# Editing a nanobody against a DUF1858 protein

The target is a bacterial DUF1858 domain-containing protein.

Target sequence: MTSSGTVVHLQSKAMDRTGITREQLETMRIKDLLDAFPETAAVLYNHFGASCFGCPAVQKERLETGVLVHQADADHFYRDVMEEIQSVRTEKLD

Starting nanobody, numbered sequentially along the chain: DVQLQASGGGSVQAGGSLRLSCVASQNLTSLPSLGWYRQVPGSQRERVALIFMGNTDYAGSVEGRFTISRDNAKNSIYLQMNNLKPEDSAVYYCRAYKNRPYWGQGTQVTVSS

The two are predicted to dock like this:
Amino acid sequence: MTSSGTVVHLQSKAMDRTGITREQLETMRIKDLLDAFPETAAVLYNHFGASCFGCPAVQKERLETGVLVHQADADHFYRDVMEEIQSVRTEKLD
Amino acid sequence: DVQLQASGGGSVQAGGSLRLSCVASQNLTSLPSLGWYRQVPGSQRERVALIFMGNTDYAGSVEGRFTISRDNAKNSIYLQMNNLKPEDSAVYYCRAYKNRPYWGQGTQVTVSS
């Protein structure tokens, strides 16, 4: 995530692109990921379990925190997220 | 692994309705994410409707007109498409995500004005 004072604008722009990076994903909140890319819900379920969907406080956590808390494999988790965003997202990201 | 067979496409005049069906080769309860996508020639595939753990999500262009549903006994999901518009013309694909995405074969929907 690039930052020069208005982080929200940079995150919004970056999330609309097919080239979203792991570094950008790491600082996103679970809720923000699901709002922008609802198709990633199954990836979160596979790696974090069902608990991240039933608790609003958990949904405010960053993805990197979720990876640690749920003892997920970071490399596989972010690969799966990026593949899901890129393989099915088209017109909405441009 | 997961085989999906979509059907129910066809031609209809604007304002009409169609219902798409998709049969899965596995029990739907083992498939956490199920959905419908569509593709117009020359464009990439777009999400139309998604079911995940009983929650539904729709593309804004179809919200209020399309309804996704499931029937676990028949291992099927459906897309009820009402008030169809010419811009809804596309090949529609059903999709499941388990540990990776699985796609059905497309079914053509053509809406004439």

Every structure and outcome here is a computer prediction, with no laboratory measurement behind it.

## The binder's loops and the target's helices

Problem: With the starting nanobody as the reference, what do Pro32Tyr and Arg95Gly do?

Solution: They are expected to reduce affinity. In the reference, Pro32 of CDR1 rests on target Tyr45, and Arg95 of CDR3 forms a salt bridge with target Glu84. Glycine cannot keep that bridge, and the variant cannot be placed reliably.

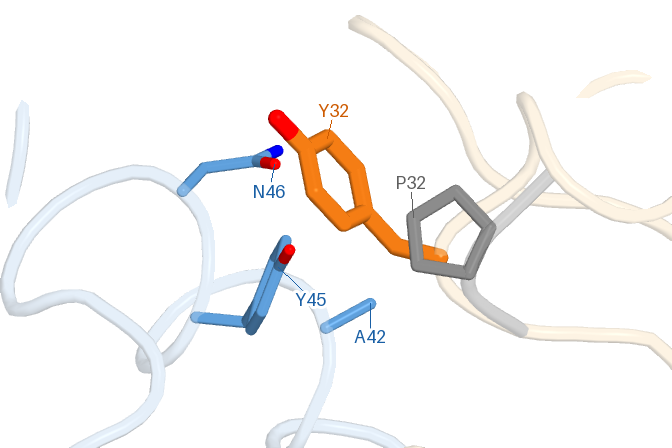
Pro32Tyr overlaid on the reference pose near target Ala42, Tyr45 and Asn46, with the old side chain gray, the new orange and target residues blue. Throughout, dashed lines are the polar contacts of just the one model drawn; a bond that most other predictions lack is treated as absent in the text.

Problem: What about Leu50Phe, Arg95His and Tyr97Ile?

Solution: The modelled interaction gets weaker, with no dependable pose. Leu50 lies against target Pro38, and Tyr97 covers target Ala42, Val43 and Glu84. Losing that broad ring along with the salt bridge may be the cost.

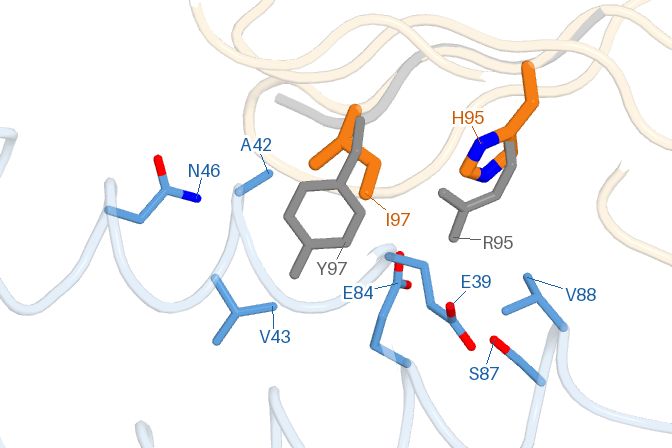
Tyr97Ile and Arg95His on the reference pose, near target Ala42, Val43 and Glu84.

Problem: How do Asp57Pro and Tyr97Val fare?

Solution: This variant is predicted to bind more weakly, and its placement is uncertain. Proline may strain the backbone where Asp57 meets target Pro38, while valine probably covers less surface than Tyr97.

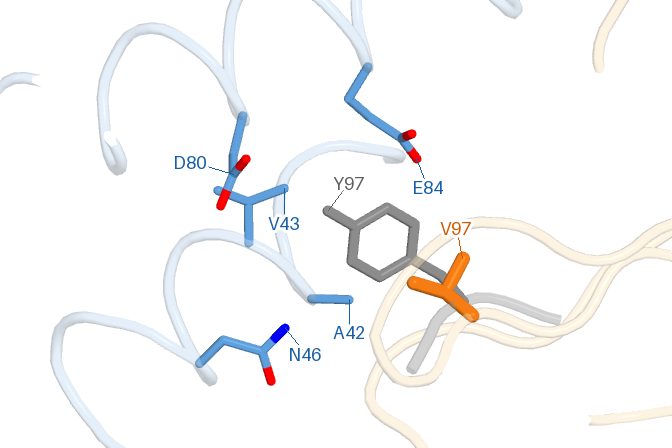
Tyr97Val on the reference pose, near target Ala42, Val43 and Glu84.

Problem: What follows from Pro32Phe, Ser33Gly and Arg95His?

Solution: These edits are expected to enhance affinity, and the variant becomes the reference. Phe32 reaches target Ala42 as well as Tyr45, plausibly burying more nonpolar surface, while position 33 still only grazes target Ala42. His95 replaces the salt bridge to target Glu84 with a hydrogen bond.

The pose also shifts. Binder Pro101 settles against target Glu83 and Ser87, binder Trp103 hydrogen-bonds to that serine, and binder Arg47 loses its salt bridge to target Glu39. No single edit can take the credit.

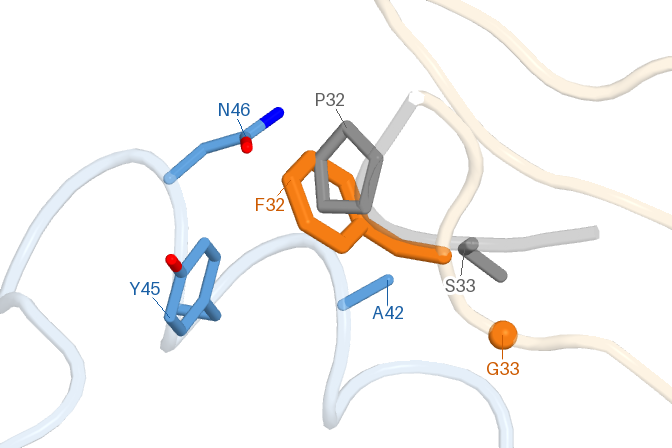
Pro32Phe and Ser33Gly beside target Ala42, Tyr45 and Asn46.

Problem: What do Phe32Val and Arg100Leu do to this reference?

Solution: The modelled interaction gets much weaker, and no clear pose emerges. Arg100 only brushes target Glu83, so removing the ring from target Ala42 and Tyr45 seems the likelier cause.

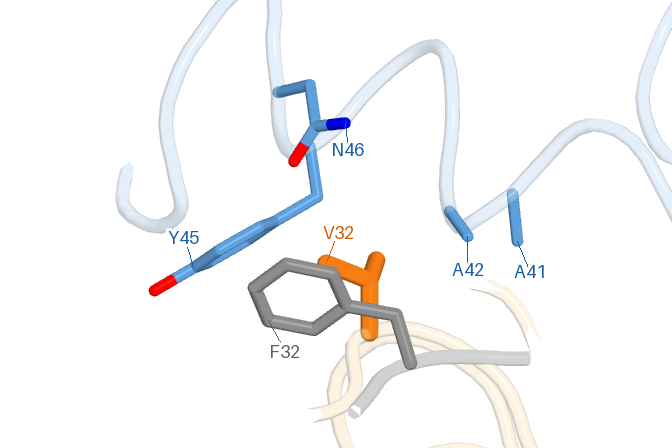
Phe32Val on the reference pose, near target Ala42 and Tyr45.

Problem: How do Leu50Tyr, Phe52Leu and Tyr97Gln compare?

Solution: Far weaker binding is predicted, without a reliable placement. Phe52 spans target Ala41, Ala42, Tyr45 and Phe53, a largely nonpolar patch suited to a ring. The variant removes both this ring and that of Tyr97, while adding bulk near target Pro38.

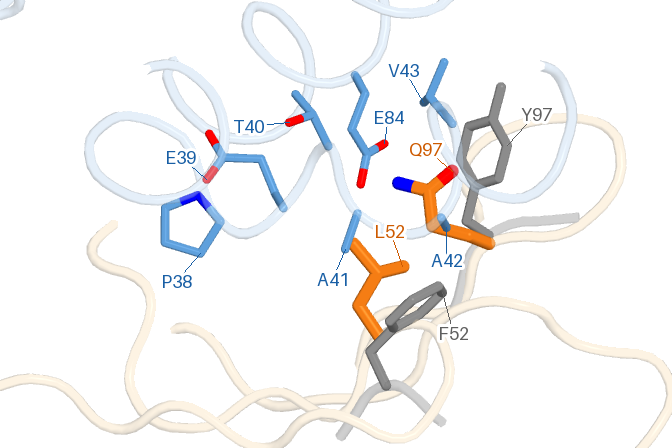
Tyr97Gln and Phe52Leu on the reference pose, near target Ala41, Ala42, Val43 and Glu84.

Problem: What happens with Thr29Ser and Leu31Phe in CDR1?

Solution: The variant is predicted to bind much more tightly and becomes the reference. Neither position holds a steady target contact before or after. Elsewhere, binder Arg45 gains a hydrogen bond to the backbone of target Ser87 and rests against target Thr90. The effect may be indirect, since contacts at the edited sites do not explain it.

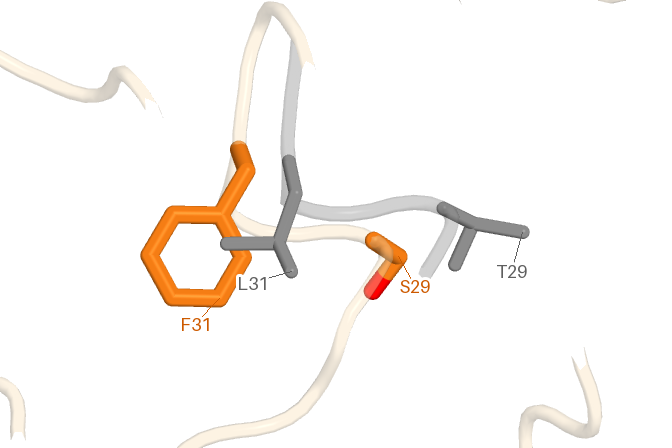
Thr29Ser and Leu31Phe, with no target residue close enough to draw.

Problem: What is the effect of Gly33Arg with Pro101Ala?

Solution: The pair is expected to reduce affinity sharply, leaving the pose unresolved. Arginine may crowd target Ala42, which glycine only skims. Alanine gives up the rigid proline ring that lies on target Glu83 and Ser87.

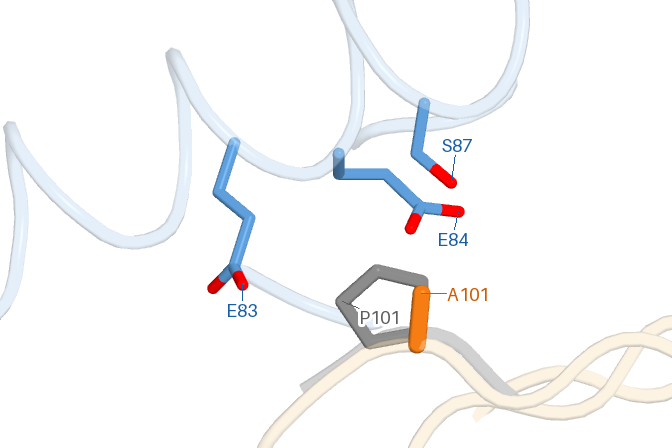
Pro101Ala on the reference pose, near target Glu83, Glu84 and Ser87.

## Around target Tyr45 and Glu84

Problem: How does the binder respond to Phe32Leu and Met53Val?

Solution: It is predicted to bind far more weakly, in no definite orientation. In the reference, Phe32 touches target Ala42, Tyr45 and Asn46, and Met53 touches target Tyr45, Ala50 and Phe53. Both replacements remain hydrophobic, suggesting that shape and reach matter too.

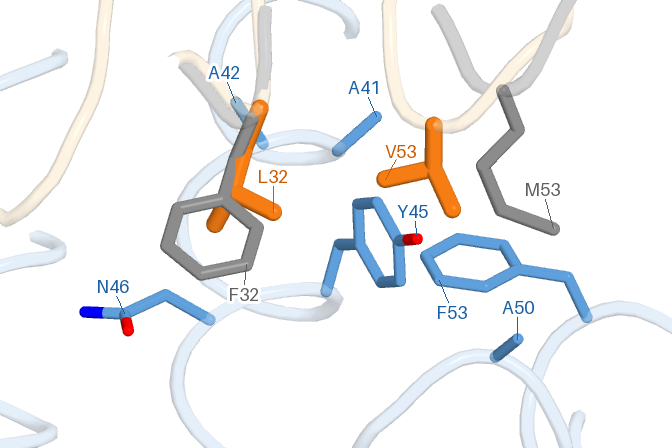
Phe32Leu and Met53Val on the reference pose, near target Ala42, Tyr45 and Phe53.

Problem: What about Met53Ile with Tyr97Asn?

Solution: The modelled interaction gets much weaker. Ile53 keeps target Tyr45 but loses Ala50 and Phe53. Asn97 touches target Ala42 and hydrogen-bonds to Glu84, but misses Val43. Binder Gln39 loses its hydrogen bond to the backbone of target Thr90, and both it and binder Pro41 leave target Leu93. Contact gained between binder Leu50 and target Pro38 apparently cannot compensate.

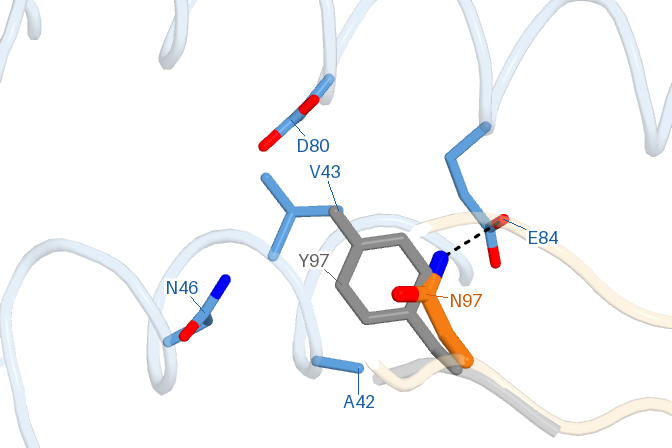
Tyr97Asn beside target Ala42, Val43 and Glu84.

Problem: Where do Met53Leu, Asn99Arg and Pro101Gly lead?

Solution: Predicted affinity falls steeply, and the complex is poorly defined. Branched leucine may fit the target's Tyr45 patch less well than methionine, and glycine may loosen CDR3. Arginine adds bulk where Asn99 only grazes target Asn46 and Asp80.

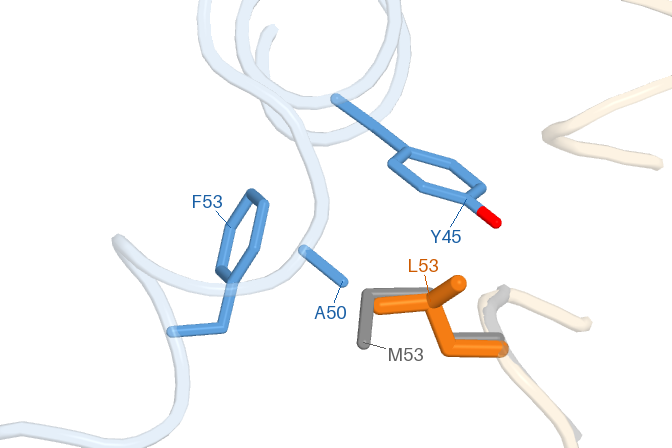
Met53Leu on the reference pose, near target Tyr45, Ala50 and Phe53.

Problem: What do His95Ile, Tyr97Phe and Arg100Lys change?

Solution: They are expected to reduce affinity greatly, with no trustworthy pose. Isoleucine cannot supply the hydrogen bond from His95 to target Glu84. Lysine retains the charge near target Glu83 and phenylalanine retains a ring, though the missing hydroxyl could also matter.

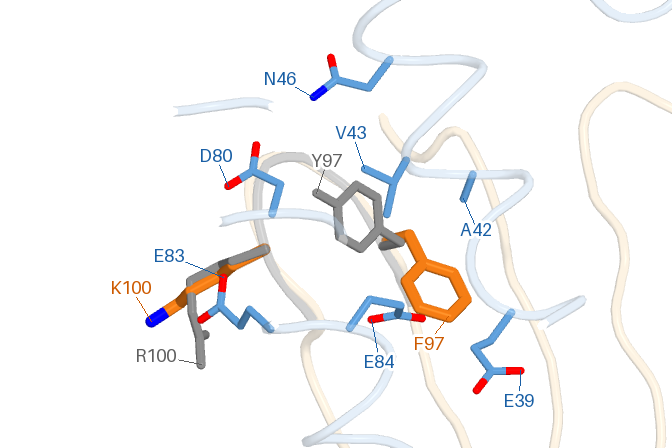
Tyr97Phe and Arg100Lys on the reference pose, near target Ala42, Glu83 and Glu84.

Problem: How do Phe32Met and Arg100Asn fare?

Solution: This variant is predicted to bind much more weakly and has no settled position. Flexible methionine may be a poor substitute for a flat ring against target Tyr45, and asparagine removes a positive charge near target Glu83.

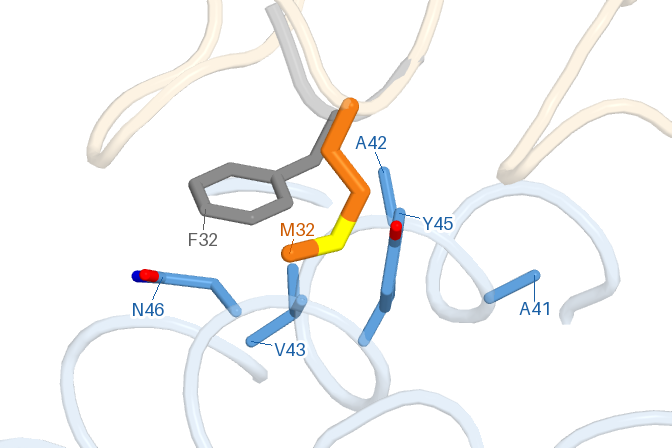
Phe32Met on the reference pose, near target Ala42, Tyr45 and Asn46.

## CDR2 and its neighbouring loops

Problem: What comes of Leu50Asn and Asp57Asn?

Solution: The modelled interaction gets stronger, making this the reference. Beforehand, Leu50 only brushes target Pro38 and Asp57 has no lasting contact. Neither asparagine engages the target steadily, so the contacts leave the gain unexplained.

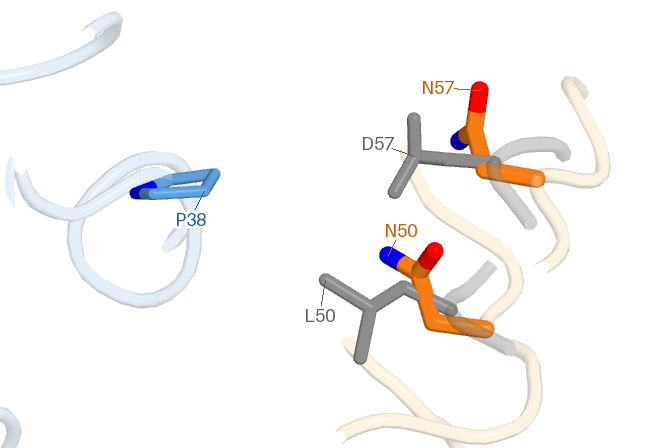
Leu50Asn and Asp57Asn near target Pro38.

Problem: What happens with Phe52Ile and Asn99His?

Solution: Weaker binding is predicted. Ile52 keeps target Ala41, Ala42 and Tyr45 but no longer reaches target Phe53. Position 99 still skims target Asn46 and Asp80, and binder Arg47 gains contact with target Pro38. The lost contact between aromatic rings is the likeliest explanation.

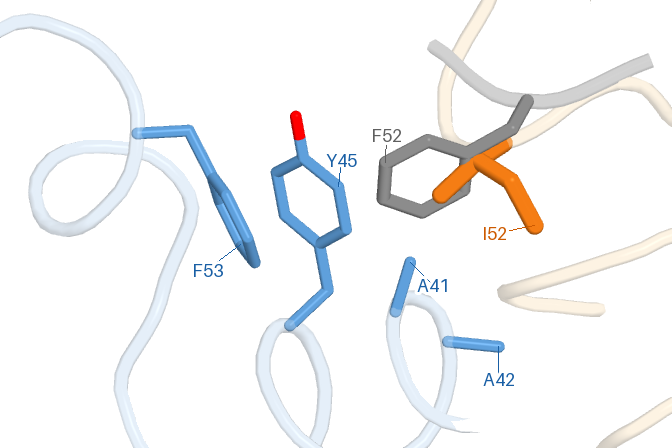
Phe52Ile beside target Ala41, Ala42, Tyr45 and Phe53.

Problem: And with Phe52Trp and Tyr97Thr?

Solution: The modelled interaction gets far weaker, and the pose is uncertain. Tryptophan may be too large for the site Phe52 fills, while threonine is probably too short to span target Ala42, Val43 and Glu84.

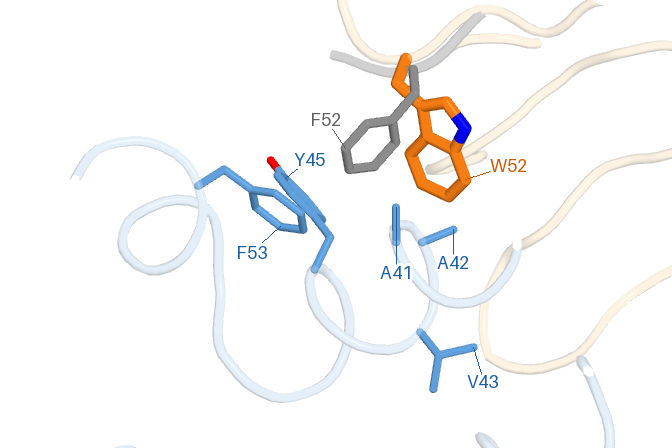
Phe52Trp on the reference pose, near target Ala41, Tyr45 and Phe53.

Problem: How do Phe32Leu and Phe52Arg compare with the reference?

Solution: They are expected to reduce affinity substantially, with no credible placement. Both edits remove rings from target Ala42 and Tyr45, and arginine would bring a charge onto a mostly nonpolar surface.

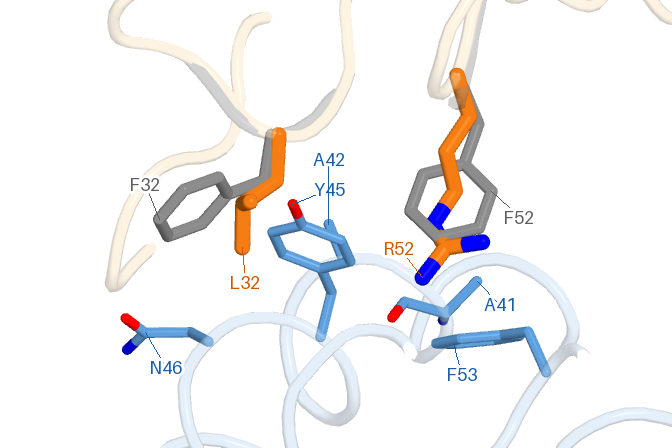
Phe52Arg and Phe32Leu on the reference pose, near target Ala42, Tyr45 and Phe53.

Problem: What do Met53Tyr, Thr56Ile and Lys98Leu do?

Solution: The variant is predicted to bind far more weakly. Tyr53 keeps target Tyr45 and Ala50 but loses target Phe53. Position 56 still lacks a steady contact, and position 98 still grazes target Asn46. Binder Pro41 and Arg45 also stop resting on target Leu93 and Thr90, respectively, suggesting that loop edits can disturb framework contacts.

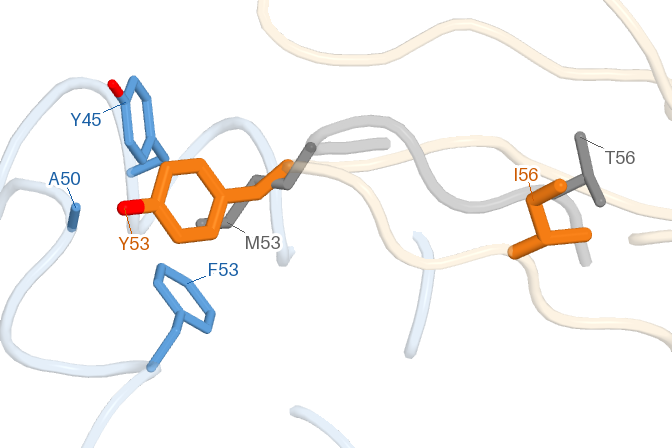
Met53Tyr and Thr56Ile with target Tyr45, Ala50 and Phe53.

Problem: What results from Phe32Tyr, Arg100Asn and Pro101Arg?

Solution: Expected affinity drops greatly, and the binder cannot be positioned with confidence. The added hydroxyl may fit poorly near target Tyr45, and arginine may not reproduce proline's compact fit against target Glu83 and Ser87. Neither effect can be separated from that of Arg100Asn.

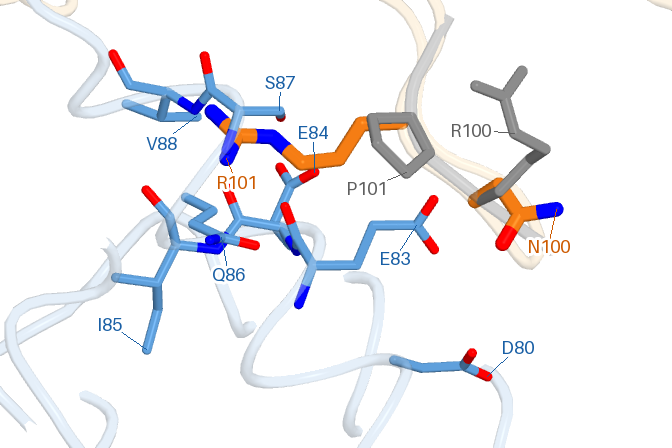
Pro101Arg and Arg100Asn on the reference pose, near target Glu83, Glu84 and Ser87.

## The whole interface

The best design carries Thr29Ser, Leu31Phe, Pro32Phe, Ser33Gly, Leu50Asn, Asp57Asn and Arg95His, and is predicted to bind much more tightly than the starting nanobody, with a confidently modelled interface.

Final sequence: DVQLQASGGGSVQAGGSLRLSCVASQNLSSFFGLGWYRQVPGSQRERVANIFMGNTNYAGSVEGRFTISRDNAKNSIYLQMNNLKPEDSAVYYCHAYKNRPYWGQGTQVTVSS

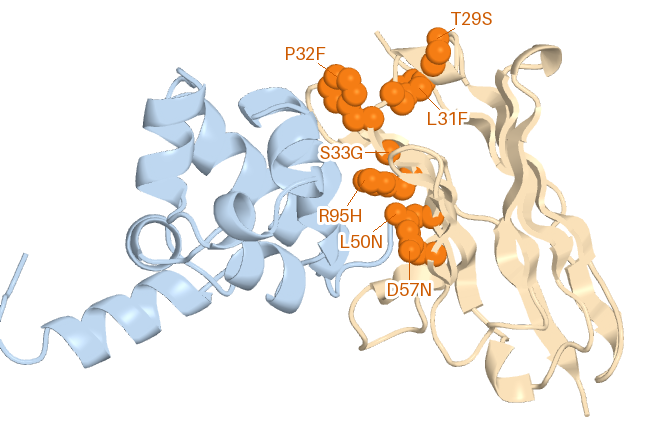
The final complex, with the target pale blue, the binder pale orange and side chains that differ from the start as orange spheres.

The predictions favor aromatic and nonpolar coverage of the target surface around Ala42, Tyr45 and Phe53. The binder supplies it with phenylalanines at 32 and 52 and a long, flexible methionine at 53. Its Tyr97 links this patch to target Glu84, which also takes a hydrogen bond from binder His95, while the compact Pro101 sits against target Glu83 and Ser87.

The binder's framework extends the interface: Tyr37, Gln39, Pro41, Gln44, Arg45, Tyr93 and Trp103 meet the target from Ser87 to Asp94, partly through hydrogen bonds to its backbone. Away from steady contacts, the predictions favor binder Ser29 with Phe31, and Asn50 with Asn57, for reasons that remain unclear.

They disfavor variants that replace the binder's rings at 32, 52 or 97, put a branched or aromatic side chain at 53, remove hydrogen bonding at 95, or give up Pro101. Because every variant combines edits, these preferences for individual positions remain inferences.